Side-chain swaps in an antibody Fv against an anti-sigma factor antagonist

The target is an anti-sigma factor antagonist from Deferribacterales: MAFNSENTEFGGKLFETLYPINELDSYNGEELKKYTVEVVSGIDAVIINFTKVSYLNSSGLRELIQILKLMKENNKSFFLTSVNKEIMKIFVSTNLNRLFSIHESNEDAMKSFA

The starting Fv, numbered sequentially along each chain, is: VH: QVQLQESGAEVMKPGASVKISCKATGYTITDYYMEWMKQRPGGGLEYIGEIYLERDYIYYNEKFKGKATFTADTSSNTAYMQLSSLTSEDSAVYYCARLEEGVLYWGQGTTLTVSS VL: DIELTQSPATLSVTPGDSVSLSCRASQSVLGVLHWYQQKSHEPPRLLIKYDSILESGIPSRFSGSGSGTDFTLSINSVETEDFGMYFCGQVGYLPPTFGGGTKLEIK

A model of the two together, with the target as the first chain:
Amino acid sequence: MAFNSENTEFGGKLFETLYPINELDSYNGEELKKYTVEVVSGIDAVIINFTKVSYLNSSGLRELIQILKLMKENNKSFFLTSVNKEIMKIFVSTNLNRLFSIHESNEDAMKSFA
Amino acid sequence: QVQLQESGAEVMKPGASVKISCKATGYTITDYYMEWMKQRPGGGLEYIGEIYLERDYIYYNEKFKGKATFTADTSSNTAYMQLSSLTSEDSAVYYCARLEEGVLYWGQGTTLTVSS
Amino acid sequence: DIELTQSPATLSVTPGDSVSLSCRASQSVLGVLHWYQQKSHEPPRLLIKYDSILESGIPSRFSGSGSGTDFTLSINSVETEDFGMYFCGQVGYLPPTFGGGTKLEIK
Repeated sequence: MAFNSENTEFGGKLFETLYPINELDSYNGEELKKYTVEVVSGIDAVIINFTKVSYLNSSGLRELIQILKLMKENNKSFFLTSVNKEIMKIFVSTNLNRLFSIHESNEDAMKSFA
Repeated sequence: QVQLQESGAEVMKPGASVKISCKATGYTITDYYMEWMKQRPGGGLEYIGEIYLERDYIYYNEKFKGKATFTADTSSNTAYMQLSSLTSEDSAVYYCARLEEGVLYWGQGTTLTVSS
Repeated sequence: DIELTQSPATLSVTPGDSVSLSCRASQSVLGVLHWYQQKSHEPPRLLIKYDSILESGIPSRFSGSGSGTDFTLSINSVETEDFGMYFCGQVGYLPPTFGGGTKLEIK
């Protein structure tokens, strides 16, 4: 699955926002992680925007944790945004929302960082 | 910067109740999980439970149901844990901790001594 | 509950020695395992987060590694300030659980 991305400057910080589509599972998560590795040195934070995500499974959650660890290893910030109710239930039911910085919008995430 | 300041040491009688406070500065307590821990002499740490005010969420470890009760006062940015029906087994150091992206940041600890 | 088993219970060393402390989890913790130092009458101090990431302000002689269920905290060339208790904790699953600790003491 392909995903769109964009680079944005806010408050003197550089953000790379990734827009996964439909599923977040082991395959799509691996693609997101690979892309993150390629861009992490050139940015201050990564945002994964869930606007177009309709499905999340346990493998996708594991990939998100791996991306979180990658960002922390590089002393960079990692945000999740625009998570709909159904996907949020998955985070909450596993108690893994406790690991992530989750915001209503990209702008909210960028403001919290700056 | 960010700090958790717990209430001072307590000496209590068996059967009493005690309320331990945890005042946060540098952030708003509604924004993060607040966890509570018990450490008896000899170093073992036990998770008591957690509170997350944004979602009115409280979780108690099964071992502490009926023993511990969590409350908070958002106007004073202070969390509380009440321990009821105290026994000598409740003598311990009690910590509050802020959970930030899967990482715990601890308060100074409150020593509770229950003397019979 | 996920059990964290630490070994050894006590480790006696001379300053300048290098040491390794073990933490074994009863099941995978998704890499959400942290290492703490605790000195007498002090709260736990975070050393290593997510099994291998050094916390800001912690000396580089501390390092962490792990795979699956086996995790190691290493101290290269122990200094006198390093004596105290060390324990691992996991917060990925409820309830969060902690190891019994390893006491690092002067020989």

Every structure and binding effect described here is predicted by computation, not measured.

The first variant is VL L30K+Y50A. VL L30 rests against target R62 and I65, and VL Y50 against target L68 and K72. The result is a large predicted loss, with no reliable placement of the Fv. Lysine probably brings an unwelcome positive charge near R62, while alanine gives up the ring's broad contact.

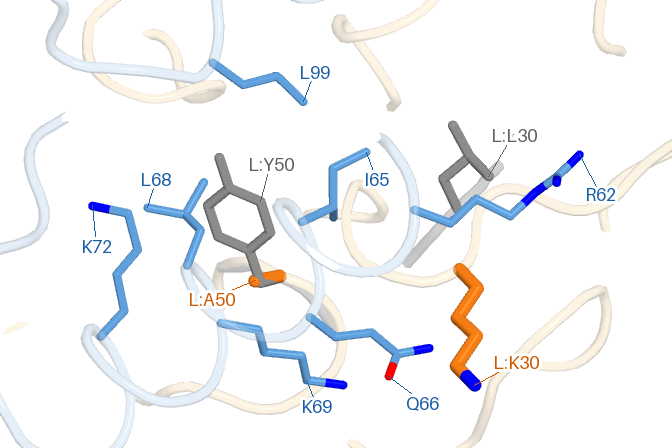
VL L30K and Y50A on the earlier pose near target R62, I65, L68 and K72, with old side chains gray, new ones orange and target residues blue. In every panel, a dashed line is a polar contact in that particular model; the description keeps to bonds found in a majority of the models.

Next comes VH G102I with VL L30I+S52V. VH G102 makes a backbone-to-backbone hydrogen bond with target R98, VL L30 meets target R62 and I65, and VL S52 grazes target K69 and E73. The combination is computed to be unfavorable. The Fv sits differently, with VH I102 against target L61, R62 and I65, VL I30 against R98, and VL V52 faintly near N95 and R98. The original arrangement may lack room for a branched side chain at VH 102.

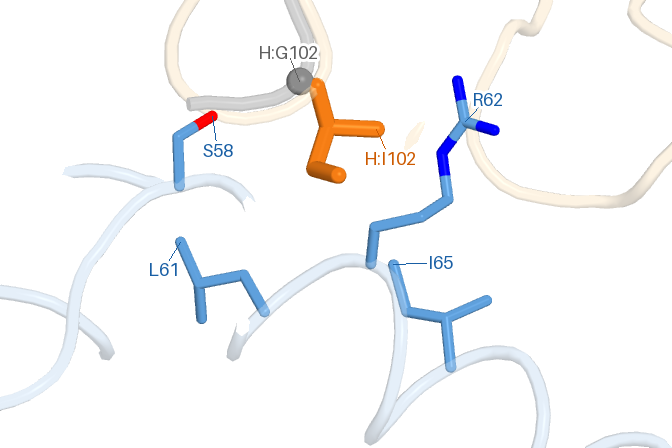
VH G102I in the new pose, with target L61, R62 and I65.

VH E35D+E101D with VL I53S shortens three side chains. VH E35 and E101 form salt bridges with target R98 and K72, respectively, and VL I53 lies against target K69, K72 and E73. This variant comes out far behind in the prediction and has no dependable pose. Aspartate keeps the charge but may lack the reach, and serine offers less surface than isoleucine.

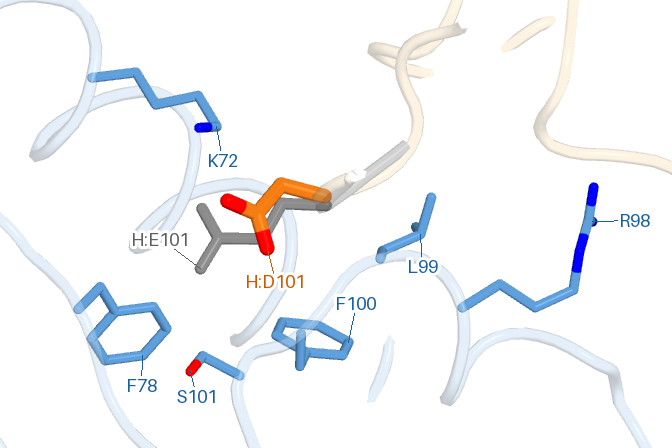
VH E101D on the earlier pose, near target K72 and L99.

VL I53T+Y93E changes the same isoleucine beside target K69, K72 and E73, along with a tyrosine that has no lasting contact. The pair is predicted to improve binding and becomes the best design so far. VL T53 hydrogen-bonds to target E73, and VL E93 lightly touches target N95 and R98. A hydroxyl plausibly suits this charged patch better than pure hydrocarbon, though either swap could supply the gain.

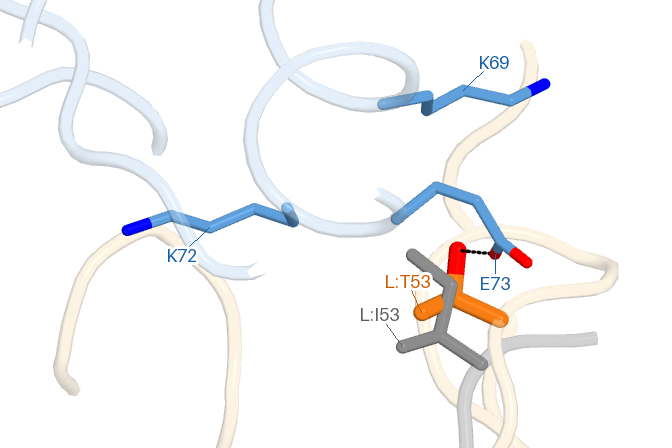
VL I53T with target K69, K72 and E73.

In VL S52E+P96E, the old serine only brushes target E73 and the old proline target R98. A large loss is predicted, and the complex cannot be modelled with confidence. The first glutamate may repel E73, and removing the proline may loosen the third binding loop of VL.

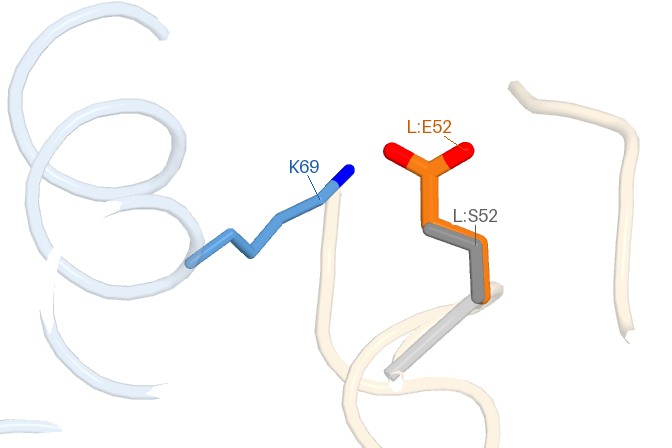
VL S52E on the earlier pose, near target K69.

VL V32Y+L94I alters a valine touching target L99 and a leucine touching target N95. The swaps are predicted to be harmful. VL Y32 reaches target L68, K72 and L99, hydrogen-bonding to the L99 backbone, and VL I94 meets N95 and R98. However, the Fv shifts. VH gains contacts with target V92 and N95, but the salt bridges to K72 and K69 and the hydrogen bond to E73 disappear. The bulky ring probably makes its contacts at the expense of these polar pairs.

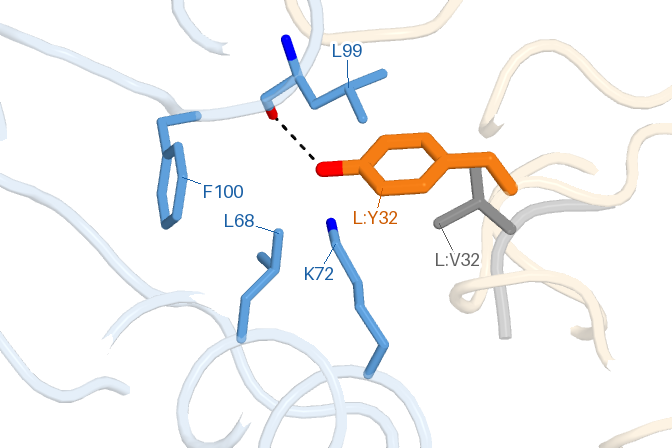
VL V32Y in the new pose, with target L68, K72 and L99.

VL D51F+L94I replaces the aspartate that pairs with target K69 and, again, the leucine beside target N95. The prediction is strongly unfavorable and yields no trustworthy pose. Phenylalanine cannot balance the lysine's charge, a likely cause, although L94I is not tested alone.

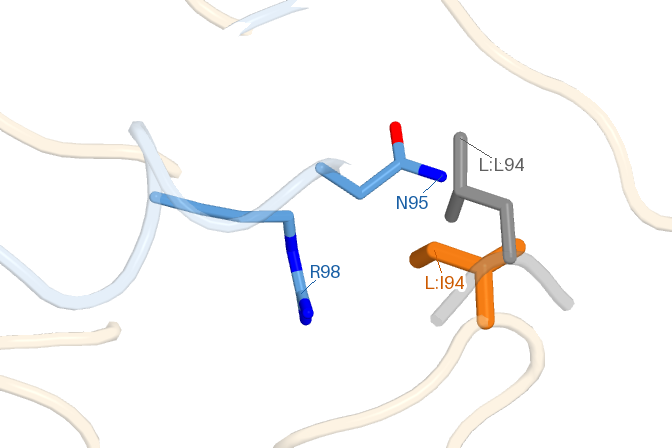
VL L94I with target N95 and R98.

VL L30F+Y50D+G92F follows. VL L30 now contacts target R62, I65 and L96, VL Y50 covers L68 and K72, and VL G92 skims the stretch from target T94 to L99. This is a large predicted loss, with the Fv's position uncertain. The new rings may crowd the interface, while aspartate is a poor partner for the nonpolar L68.

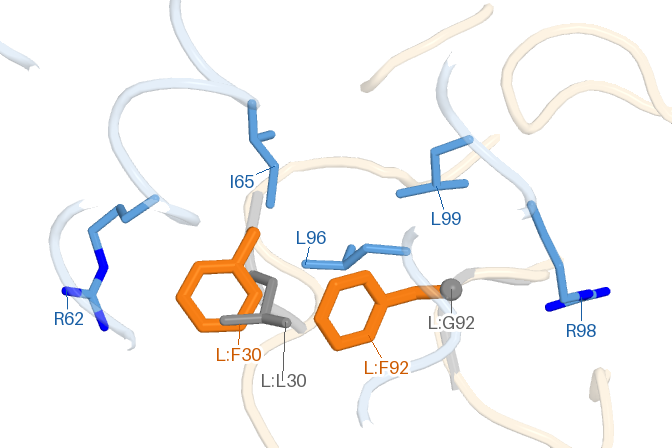
VL L30F and G92F with target R62, I65, L96, R98 and L99.

VH E35P with VL L94F changes a salt-bridge partner of target R98 and the leucine against target N95. Together they are predicted to be harmless but no help, and are not kept. VH P35 makes no stable contact, and VL V91 loses its backbone hydrogen bond to R98. VL F94 lies against N95 and R98, and VL Y50 picks up target L99. Either the new contacts compensate or the E35 bridge contributes little.

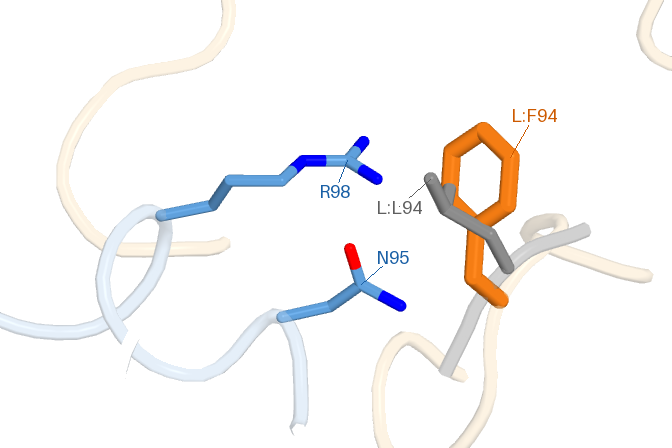
VL L94F with target N95 and R98.

VH E100V with VL L94G changes a glutamate without a steady target partner and that same leucine beside target N95. The outcome is a large predicted gain, making this the best design so far. VH V100 stays out of contact, while the VL G94 backbone hydrogen-bonds to target R98. VL D51, V91 and E93 settle against target K69, L99 and T94, respectively, although R98 loses its links to VH E35 and the VL V91 backbone. Glycine may let the loop fit more closely, but an indirect effect of E100V is also possible.

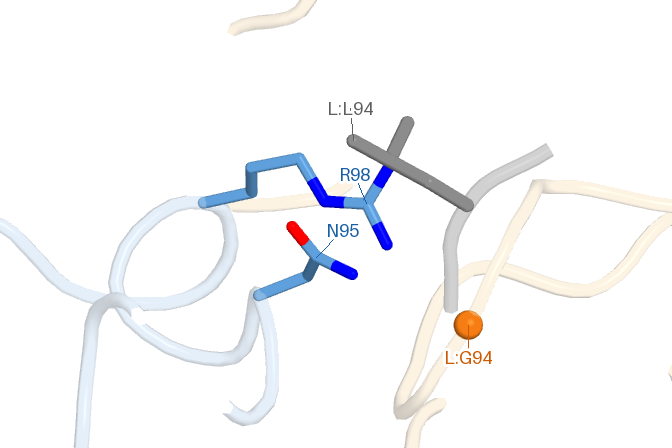
VL L94G with target N95 and R98.

VH Y57K is combined with VL D51Y+T53V. VH Y57 grazes target N95, VL D51 pairs with target K69, and VL T53 hydrogen-bonds to target E73. The set is predicted to impair binding severely, and no convincing pose emerges. Tyrosine lacks the charge and valine the hydroxyl that those VL interactions need, which may explain the loss.

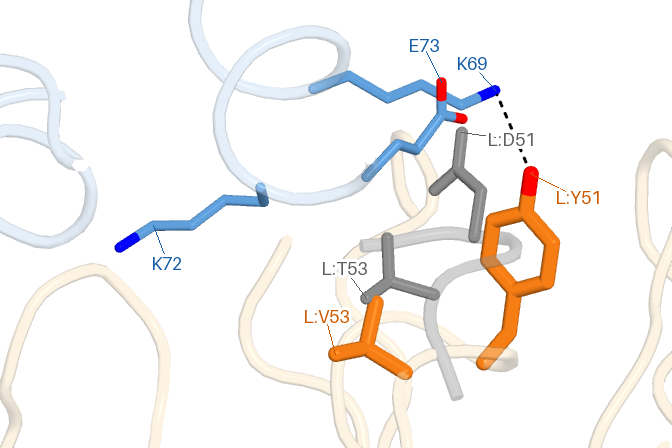
VL D51Y and T53V with target K69, K72 and E73.

VH L99F+L104T changes a leucine lying against target R98 and another with no persistent target contact. It falls far behind in the prediction, without a well-defined complex. Phenylalanine may crowd the arginine, or threonine may weaken the support of the loop.

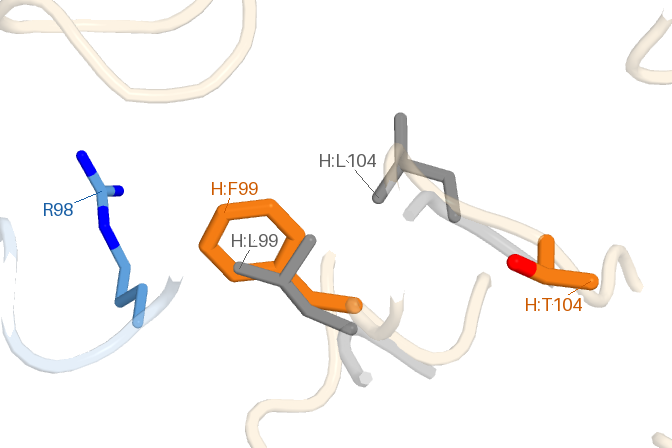
VH L99F and L104T on the earlier pose, with target R98.

In VH T28S+Y57K, the threonine has no regular contact and the tyrosine just reaches target N95. The pair is computed to be strongly unfavorable. VH S28 remains uninvolved, VH K57 hydrogen-bonds to N95, and VH R55 meets target M88. Meanwhile, VL L30, T53 and E93 lose their contact with target L96, hydrogen bond to E73 and contact with T94, respectively. The gains on VH apparently fail to repay the losses on VL.

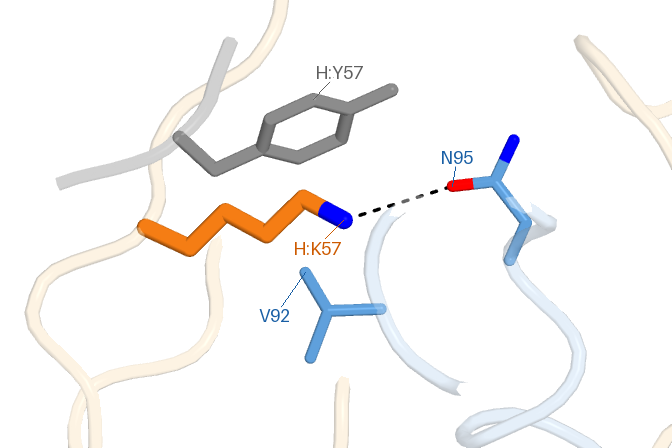
VH Y57K with target V92 and N95.

VH Y32S+E54K with VL P95E changes three residues that have no steady contact with the target. The swaps are predicted to be helpful and are carried into the best design so far. None of the new side chains engages the target, but the VL G94 backbone now hydrogen-bonds to target N95. Replacing the neighboring proline may let the loop adjust, though the contacts cannot assign the credit.

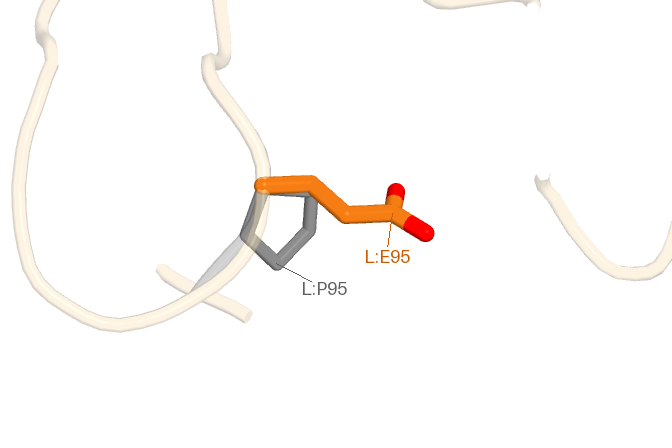
VL P95E, with no target residue close enough to be drawn.

VL S28R+G94S alters a serine at the edge of target R62 and the glycine bonded to target N95. A large predicted loss follows. VL R28 puts a positive charge close to R62, and VL S94 keeps only a faint touch on N95. Charge repulsion and the lost hydrogen bond are both plausible causes.

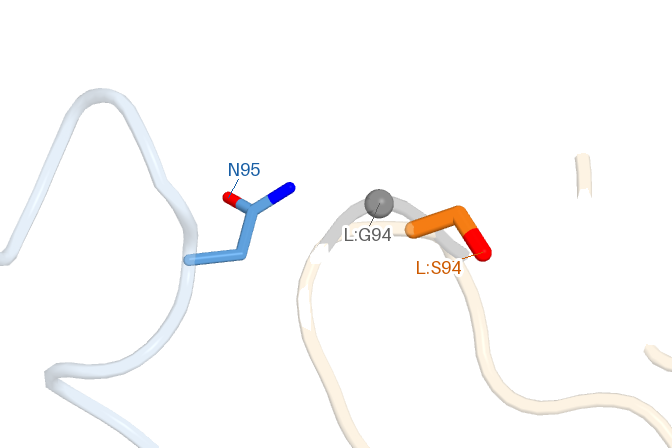
VL G94S with target N95.

VL G31K+Y50F changes a glycine whose backbone hydrogen-bonds to target K69 and the tyrosine over target L68 and K72. The computed effect is very unfavorable, leaving the pose unresolved. A lysine beside K69 could both crowd and repel it, so the result need not mean that the tyrosine hydroxyl is essential.

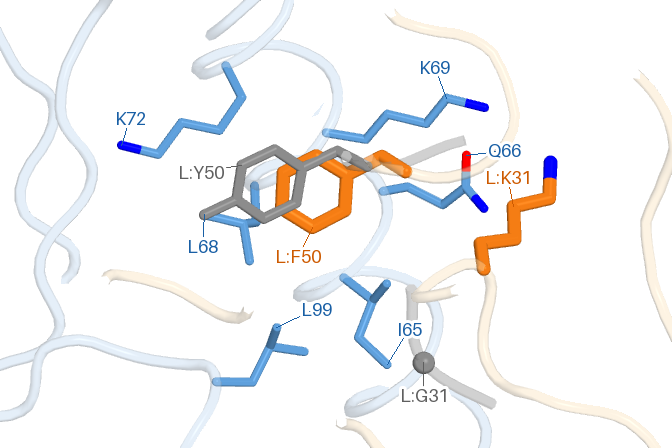
VL G31K and Y50F with target L68, K69 and K72.

VH E50Q with VL D51R changes the acids that form salt bridges with target R98 and K69, respectively. Binding is predicted to suffer greatly, and no credible pose is found. Glutamine neutralizes one partner and arginine reverses the other, probably spoiling the charge match with this basic surface.

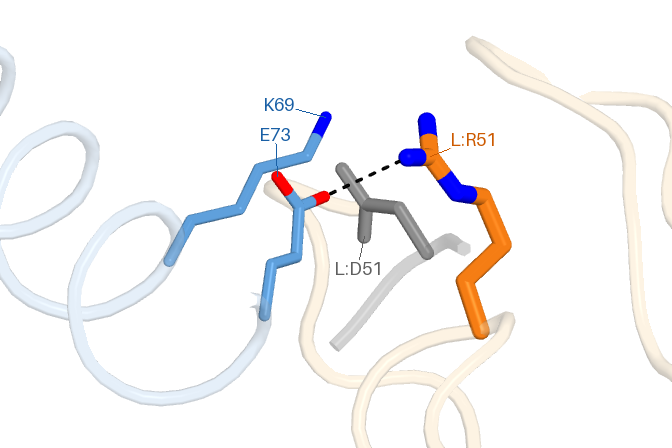
VL D51R with target K69 and E73.

VL S28L+Y50T+D51Y replaces the serine near target R62, the tyrosine against target L68 and K72, and the aspartate paired with K69. It comes out far behind in the prediction. VL L28 makes no lasting contact, VL T50 touches K69 and K72 but not L68, and VL Y51 lies against K69 without a salt bridge. VL G92 and P96 gain contacts with target R98, but the hydrogen bonds from VL G31 to K69 and VL T53 to E73 are lost. Simple contact with K69 seems a poor substitute for charge pairing.

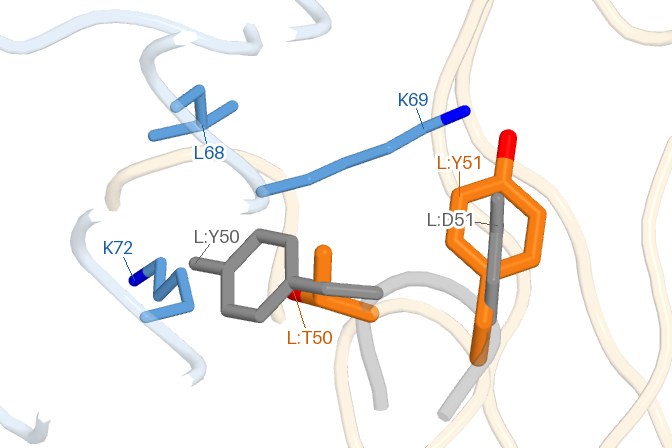
VL Y50T and D51Y with target L68, K69 and K72.

The best design overall carries VH Y32S+E54K+E100V and VL I53T+Y93E+L94G+P95E. It has a confidently modelled interface and comes out far ahead of the start in the prediction.

Its sequence is: VH: QVQLQESGAEVMKPGASVKISCKATGYTITDSYMEWMKQRPGGGLEYIGEIYLKRDYIYYNEKFKGKATFTADTSSNTAYMQLSSLTSEDSAVYYCARLVEGVLYWGQGTTLTVSS VL: DIELTQSPATLSVTPGDSVSLSCRASQSVLGVLHWYQQKSHEPPRLLIKYDSTLESGIPSRFSGSGSGTDFTLSINSVETEDFGMYFCGQVGEGEPTFGGGTKLEIK

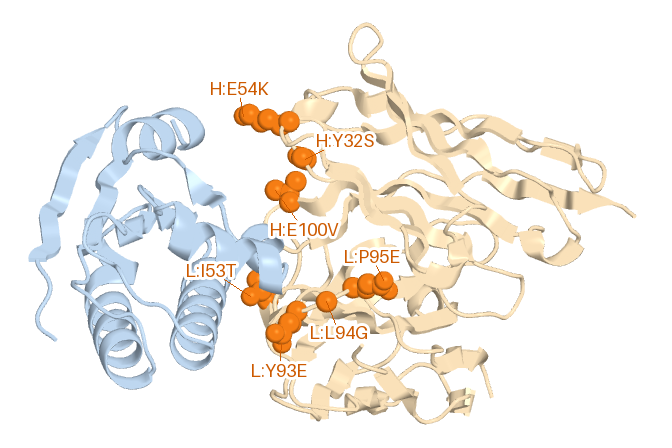
The final complex, with the target pale blue, the Fv pale orange and side chains that differ from the start as orange spheres.

For this target, the predictions favor a binder that surrounds R98 and matches the charges of the helix bearing K69, K72 and E73. Target R98 takes a glutamate at VH 50, tyrosine and leucine at VH 33 and 99, and the backbone of glycine at VH 102, whereas its bridge to VH E35 appears dispensable. Target K69 pairs with aspartate at VL 51 and the backbone of glycine at VL 31, K72 with glutamate at VH 101, and E73 with threonine at VL 53. Leucine at VL 30, tyrosine at VL 50 and valine at VL 91 cover the nonpolar target residues I65, L68, L96 and L99, while glycine at VL 94 offers its backbone to target N95.

Because the swaps come in groups, individual preferences remain inferences. The predictions nonetheless argue against positive charges near target R62 or K69, loss of the acid at VL 51 or the tyrosine at VL 50, and added bulk at VH 102 or VL 31, 32 and 92, and against new contacts that cost the established polar pairs.